A minibinder against a nucleotidyltransferase domain-containing protein

The surface that the binder covered on this nucleotidyltransferase domain-containing protein ran from a helix across neighbouring strands and loops, mixing aromatic side chains with acidic ones. The binder was a 91-residue minibinder that faced it mainly with its first two helices. All structures and effects on binding described here are estimates from structure prediction, not measurements.

Target sequence: MTRDIQPLLRKIVEILVTEYQPERIILFGSRAYGESDRTSDIDLLILKETDKSFPKRWAEVCELTAEIVGTIPFSPLVITPAELEKRCAKGDQFFEEILTRGKVLYARRG

Starting binder: EEEEEEEEEAASPLTIDYYIEMLRRFKRSLDRFFARQGRYAAGGDIEDFLEEQLEILEEMYARRNKNPKTRKAAIKRLRRALEEFLRARRQ

Computed backbone of the complex, before any changes:
Amino acid sequence: MTRDIQPLLRKIVEILVTEYQPERIILFGSRAYGESDRTSDIDLLILKETDKSFPKRWAEVCELTAEIVGTIPFSPLVITPAELEKRCAKGDQFFEEILTRGKVLYARRG
Amino acid sequence: EEEEEEEEEAASPLTIDYYIEMLRRFKRSLDRFFARQGRYAAGGDIEDFLEEQLEILEEMYARRNKNPKTRKAAIKRLRRALEEFLRARRQ
């Protein structure tokens, strides 16, 4: 059942790259760290330059991906480059773990 | 007797049940991110984010669903879900 999560991840990335145009998408959490099971969330850090609020970013990403995600637990964490930089400068271990153990699924060339 | 509405045509996954699920998933993600550590805890607090999320989802749903009877009932369901989430937190 969950053996084919990779095709789903590719479709999510394709939709986001096409419709949302983020700077980077990183898979984190148990599915990235080798501890997942069939009920694990798909946790994505989505780096996107935007002035919209955190709840609005969530809603937009979820609406864009709804058709293919369906009922699978999906947790898009959308943060701006400036927000990420501030958290790392303060030694935020949550974001440091994502950046060191996460799997980069997409990075805009730049 | 057809009181149920015209069904929404478009993207079938964007039903009121899905918006309630989006709210639930948002709450769950906030709990997961903040429970591990207050570092991301915006201090602005989770309840303010949940209230803003509710308003956003209500507007998105209302724009896609034009039948006023079913829209009003559906939005009440979404607000009730938020109230349950807030009550469960017992802040």

Each design added mutations to the baseline, meaning the best design up to that point, and was compared with it.

The first design combined Ser29Asn and Gln53Ala. In the binder's first helix, Ser29 had rested on target Trp58 and hydrogen-bonded to Ser75. In its second, Gln53 had lain against target Pro55 and bonded to its backbone. The predicted outcome for binding was a gain, and this became the baseline. The binder shifted, with Asn29 bonding to the backbone of target Pro76 and Ala53 settling on Trp58. A small side chain may have let the second helix approach that ring, though neither mutation was tested alone.

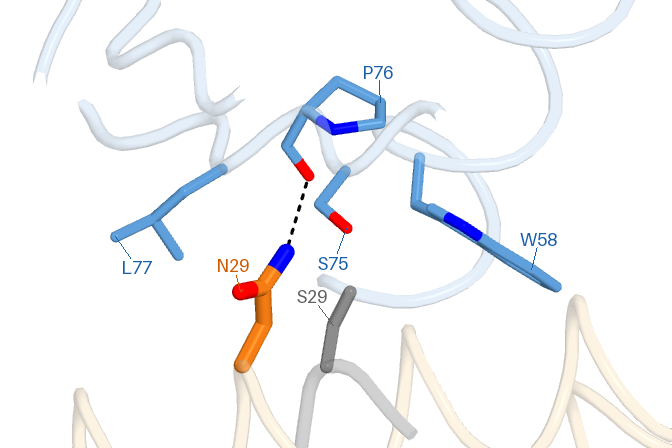
Ser29Asn near target Trp58, Ser75, Pro76 and Leu77, with the old side chain gray, the new one orange and target residues blue. The close-ups each come from a single predicted structure, whose polar contacts are dashed; the text follows the consensus of the predictions, so the two can differ.

Next came Phe33Glu, Ile56Val and Arg63Tyr. Phe33 had sat among target Phe54, Leu77, Ile79, Arg87 and Phe95, Ile56 had touched Pro55, Lys56 and Ala59, and Arg63 had formed a salt bridge with target Glu63. The modelled interaction suffered badly. The binder moved, Glu33 and Tyr63 found no stable partners, and Val56 kept only Lys56. A carboxylate facing a largely hydrophobic patch and the broken salt bridge were both plausible causes.

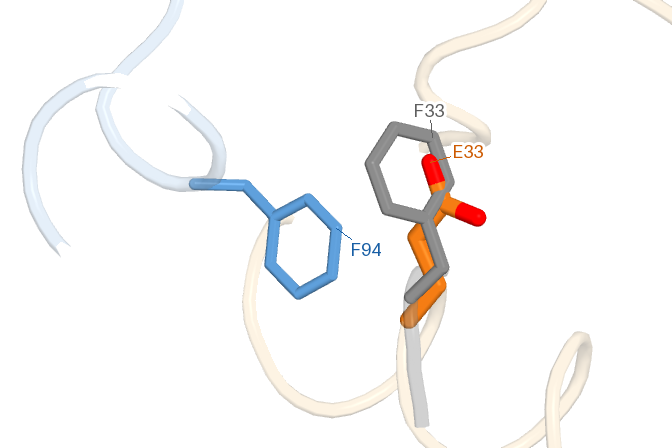
Phe33Glu near target Phe94, with the old binder overlaid on the new pose.

Ala10Tyr and Arg36Phe changed a loop residue with no lasting target contact and an arginine that had leaned on target Asp92 and Phe94. The model left the interface about as strong, so the baseline stayed. Tyr10 reached target Thr71 and the backbone of Arg38, while Phe36 lay against Lys90 and Asp92. These added contacts brought no evident benefit.

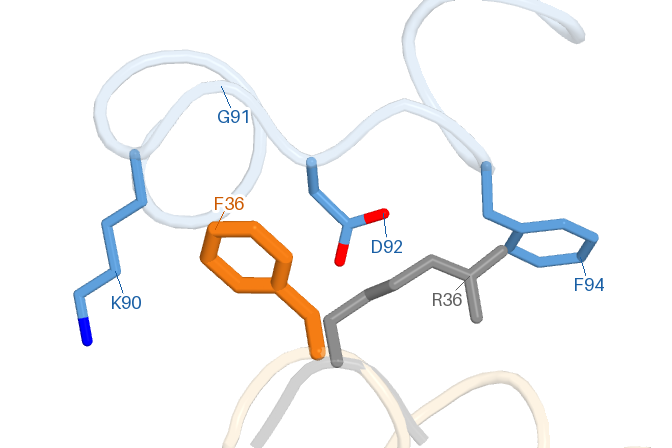
Arg36Phe beside target Lys90, Asp92 and Phe94.

Arg25Val and Phe33Trp replaced an arginine that had touched target Pro73 and the phenylalanine in the patch around Phe54 and Phe95. The predicted result was a loss. Val25 touched target Ser75, and Trp33 kept most of the old neighbours but exchanged Leu77 for Glu83. The larger ring may have fitted poorly, or the binder may have missed a positive charge near target Asp41 and Asp43.

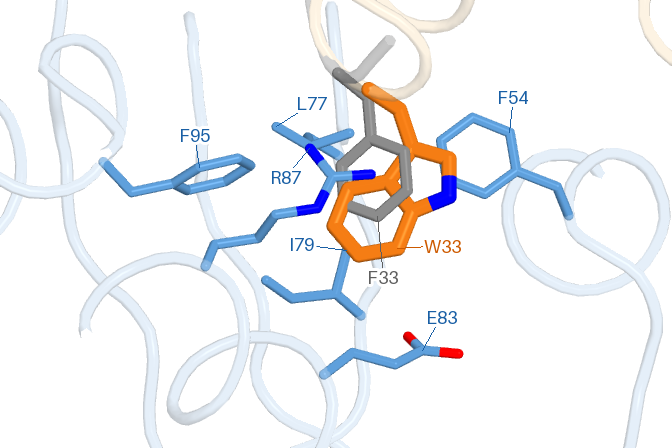
Phe33Trp among target Phe54, Leu77, Ile79, Glu83, Arg87 and Phe95.

Tyr18Ser and Phe26Ala removed two rings from the first helix. Tyr18 had only grazed target Gly70, whereas Phe26 had packed against Phe54, Pro55 and Trp58. The computed interaction suffered heavily. Ser18 made no persistent contact, Ala26 reached only Trp58, and as the binder shifted, its Met22 left target Cys62. Given how little Tyr18 had touched, the hollow left by Phe26 seemed the likelier cause.

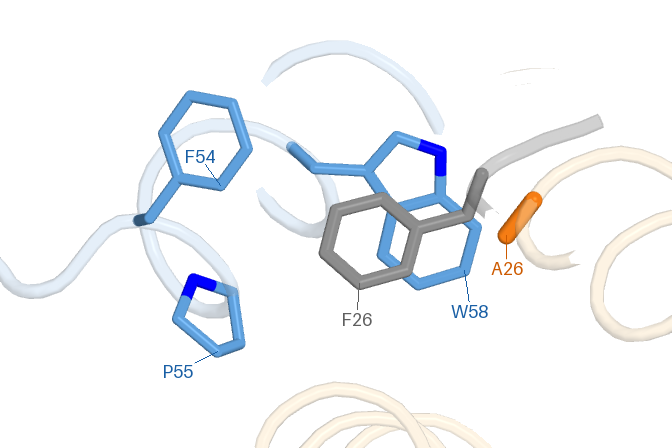
Phe26Ala facing target Phe54, Pro55 and Trp58.

Asn29Lys and Leu57Arg put long, positive side chains where Asn29 had bonded to the backbone of target Pro76 and Leu57 had covered Trp58. The model indicated a far weaker interface. It could not place the binder with confidence, so no new contacts could be read. Both sites lay close against the target, where there was probably little room or water for a charged group.

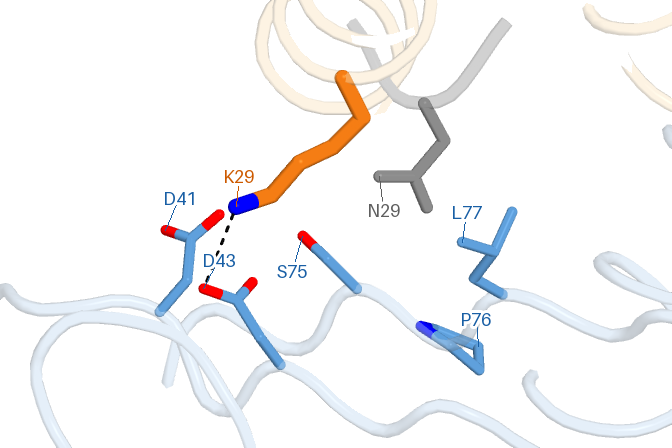
Asn29Lys near target Asp41, Asp43, Ser75, Pro76 and Leu77.

Phe26Tyr and Phe49Met altered two residues that had both touched target Phe54 and Pro55, with Phe26 also reaching Trp58. For predicted binding this was a wash. Tyr26 kept Pro55 and Trp58 but lost Phe54, and Met49 preserved the old contacts. A similar ring and a flexible hydrophobic chain apparently covered the patch well enough.

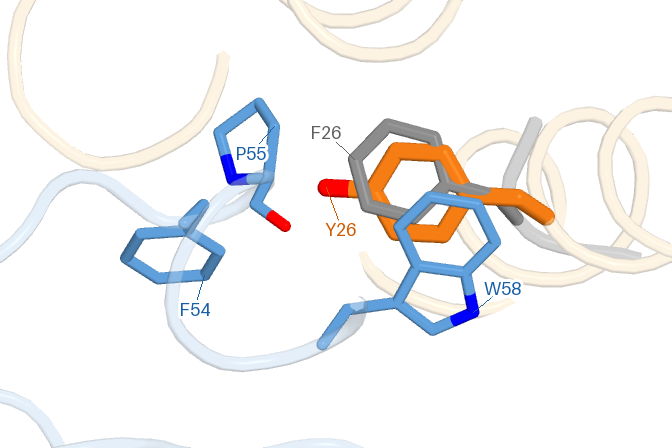
Phe26Tyr against target Phe54, Pro55 and Trp58.

Phe26Trp and Phe49Leu changed the same two phenylalanines over target Phe54, Pro55 and Trp58. The predicted interaction suffered. Trp26 retained its neighbours, Leu49 held only Pro55, and the salt bridge from binder Glu52 to target Lys56 disappeared, among other polar contacts. The bulkier indole may have pushed nearby residues out of position.

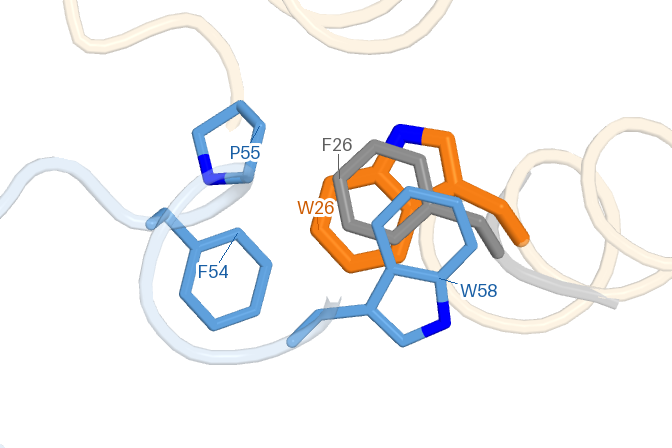
Phe26Trp against target Phe54, Pro55 and Trp58.

Ile16Val, Phe33Ala and Ile56Leu followed. Ile16 had made no regular target contact, Phe33 had occupied the patch around Phe54, Leu77 and Phe95, and Ile56 had touched Pro55, Lys56 and Ala59. The model found a stronger interface, and this design became the baseline. Val16 stayed clear of the target and Leu56 kept the same partners. Ala33 retained Phe95 and the backbone hydrogen bond to Arg87. Farther along, binder Tyr18 now lay on target Thr71 and bonded to the backbone of Ile72, although Asn29 lost its bond to Pro76. Removing the ring may have let the helix seat better, but the credit belonged to the three mutations together.

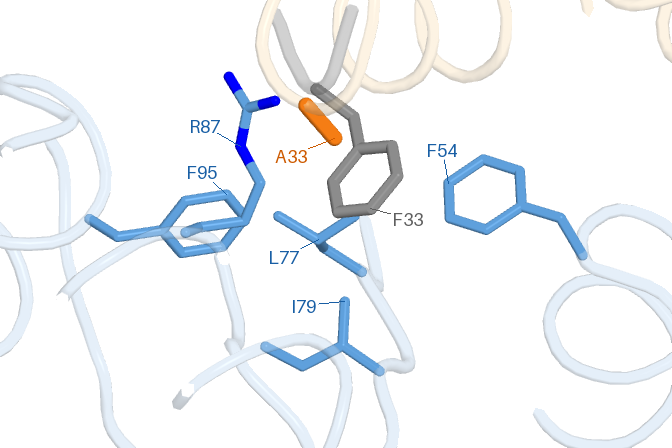
Phe33Ala among target Phe54, Leu77, Ile79, Arg87 and Phe95.

Tyr18His and Glu21Gly changed the tyrosine now lying on target Thr71 and Ile72, and a glutamate that had stayed off the target. Predicted binding was essentially level. His18 kept Thr71 but lost Ile72, and Gly21 touched nothing. Binder Arg25 traded its salt bridge with target Asp41 for a hydrogen bond to the backbone of Phe74, which may have compensated.

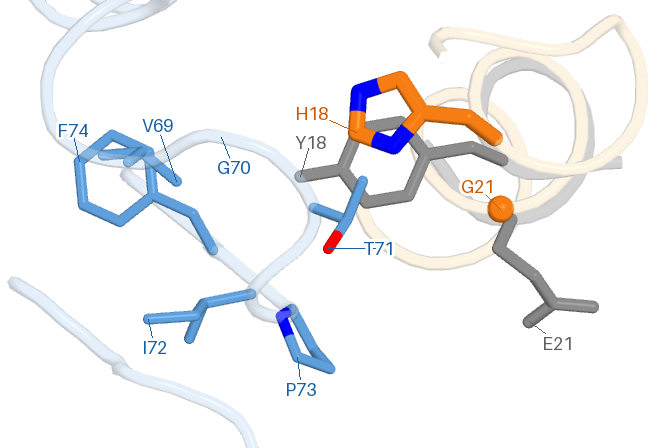
Tyr18His and Glu21Gly by the target stretch from Val69 to Phe74.

Tyr18His was then paired with Phe49Leu, at the sites touching target Thr71 and Ile72 and target Phe54 and Pro55, respectively. The modelled interaction was largely unaffected. His18 kept only Thr71 and Leu49 only Pro55. That leucine was tolerated here pointed toward Trp26 as the trouble in the earlier pairing, though the baseline had since changed.

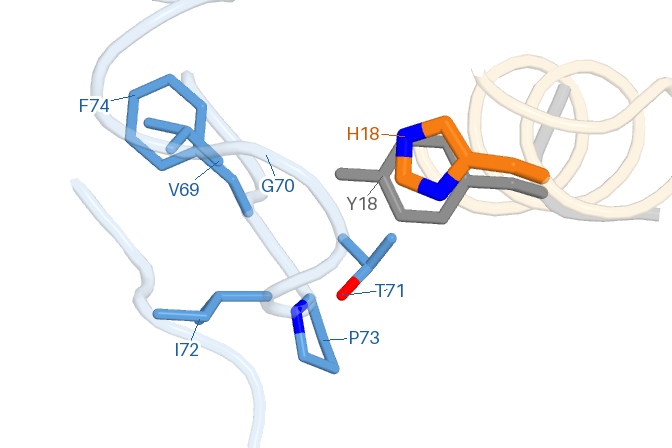
Tyr18His near target Thr71, Ile72 and Pro73.

Ala62Glu and Ala81Leu, in the binder's second and third helices, replaced alanines that had not engaged the target. The model left the strength of the interface intact. Neither new side chain reached the target, which probably explained the indifference, although binder Gln37 slipped off target Arg87.

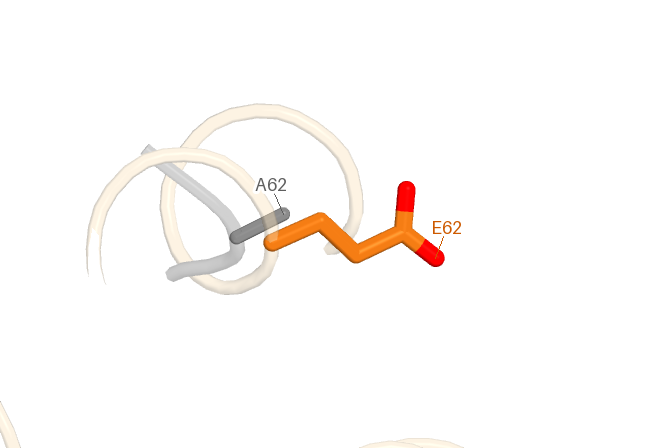
Ala62Glu, with no target residue near enough to show.

Glu4Ala, Tyr18His and Gly44Arg came next. Only Tyr18 had been in steady contact, at target Thr71 and Ile72. The computed outcome was neither a gain nor a loss. His18 again held Thr71 and the other two stayed away from the target, adding to the evidence that the tyrosine's hydrogen bond was dispensable.

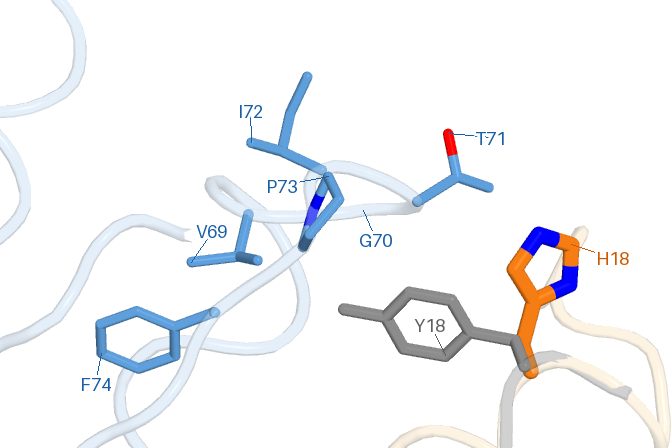
Tyr18His alongside target Gly70, Thr71 and Ile72.

Asp48Ala, Phe49Leu and Met60Ser all fell in the second helix. Asp48 had lacked a target partner, Phe49 had touched Phe54 and Pro55, and Met60 had lain across Ala59 and Glu63. The predicted interaction hardly changed. Ala48 remained free, Leu49 kept Pro55, and Ser60 hydrogen-bonded to target Glu63, a polar contact that perhaps offset the lost packing.

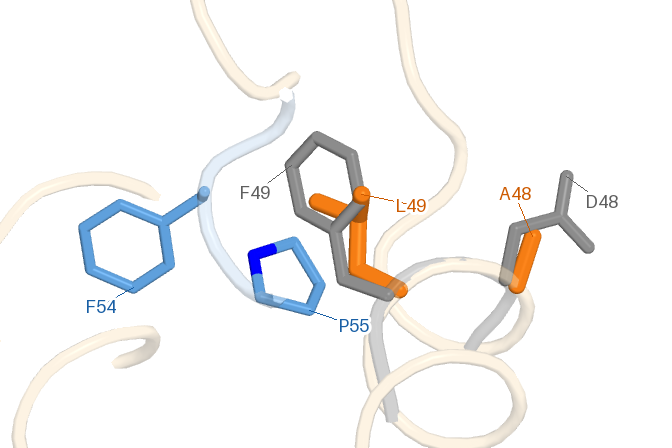
Phe49Leu and Asp48Ala near target Phe54 and Pro55.

Tyr18His, at the contact with target Thr71 and Ile72, was combined with Thr70Val and Ala74Leu, third-helix sites that had stood apart from the target. The model showed a weaker interface. His18 behaved as before and neither Val70 nor Leu74 reached the target, so the contacts did not explain the decline. Since histidine had been tolerated repeatedly, disturbed packing within the binder was one possibility.

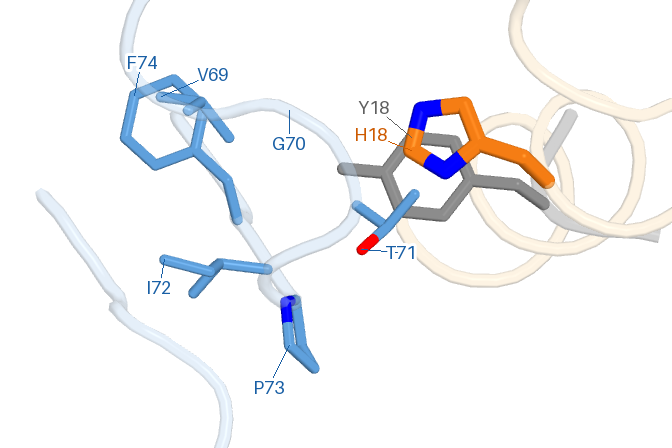
Tyr18His next to target Thr71, Ile72 and Phe74.

Phe26Ala and Phe49Asn took away both rings that had covered target Phe54 and Pro55, with Phe26 also touching Trp58. The predicted outcome was a loss. Ala26 retained only Trp58 and Asn49 only Pro55, and binder Tyr18 let go of target Thr71 and Ile72. Polar contacts gained elsewhere apparently could not replace the hydrophobic cover, in line with the earlier Phe26Ala design.

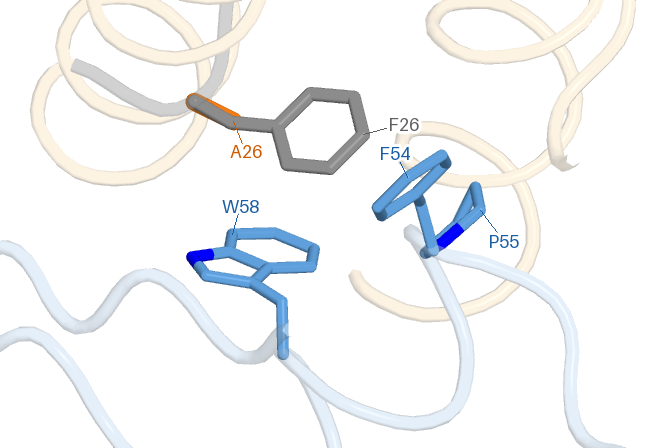
Phe26Ala opposite target Phe54, Pro55 and Trp58.

Pro13Ile, Lys27His and Ala62Glu changed residues that had no sustained contact with the target. The modelled interaction was about the same. Ile13 just brushed target Ala66, while His27 and Glu62 stayed clear. Binder Tyr18 switched to the backbone of target Gly70 and Arg25 to that of Phe74, suggesting that this edge offered interchangeable hydrogen bonds.

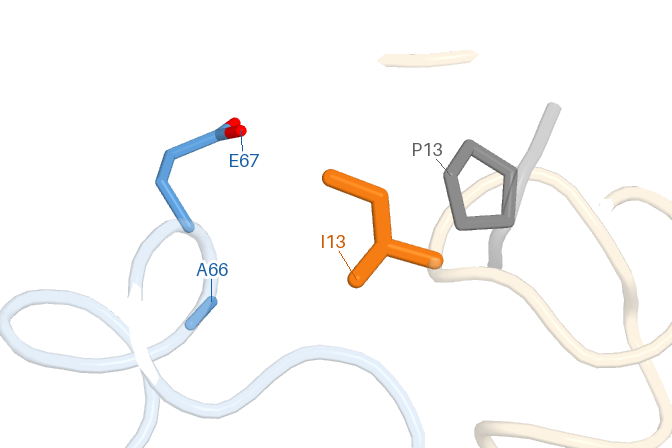
Pro13Ile near target Ala66 and Glu67, with the old binder overlaid on the new pose.

The best design overall carried Ile16Val, Ser29Asn, Phe33Ala, Gln53Ala and Ile56Leu. It was predicted to bind far better than the starting binder, with a confidently modelled interface.

Final binder: EEEEEEEEEAASPLTVDYYIEMLRRFKRNLDRAFARQGRYAAGGDIEDFLEEALELLEEMYARRNKNPKTRKAAIKRLRRALEEFLRARRQ

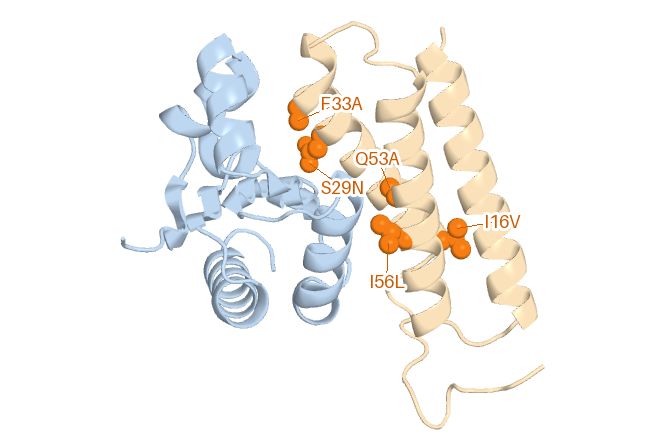
The whole final complex, with the target pale blue, the binder pale orange and side chains that differ from the start as orange spheres.

The predictions favored, above all, close hydrophobic cover of target Phe54, Pro55 and Trp58, supplied by binder Met22, Phe26, Leu30, Phe34, Phe49, Ala53, Leu56 and Leu57. Position 26 did best with phenylalanine or tyrosine, while 49 also accepted methionine or leucine. The improved designs had alanine at 53 and then at 33, along with neutral asparagine at 29, so more bulk was not always preferred. Around this core, binder Arg25 and Arg28 paired with target Asp41, Arg28 also with Asp43, and Arg63 and Arg64 with Glu63. Histidine could serve at position 18 and serine at 60.

Although these mutations were never tested singly, the predictions argued against alanine or tryptophan at 26, glutamate or tryptophan at 33, long positive side chains at 29 and 57, and removing the arginines that faced acidic target residues. Mutating only residues away from the interface offered no predicted gain, and added hydrophobic bulk at binder positions 70 and 74 may have done harm.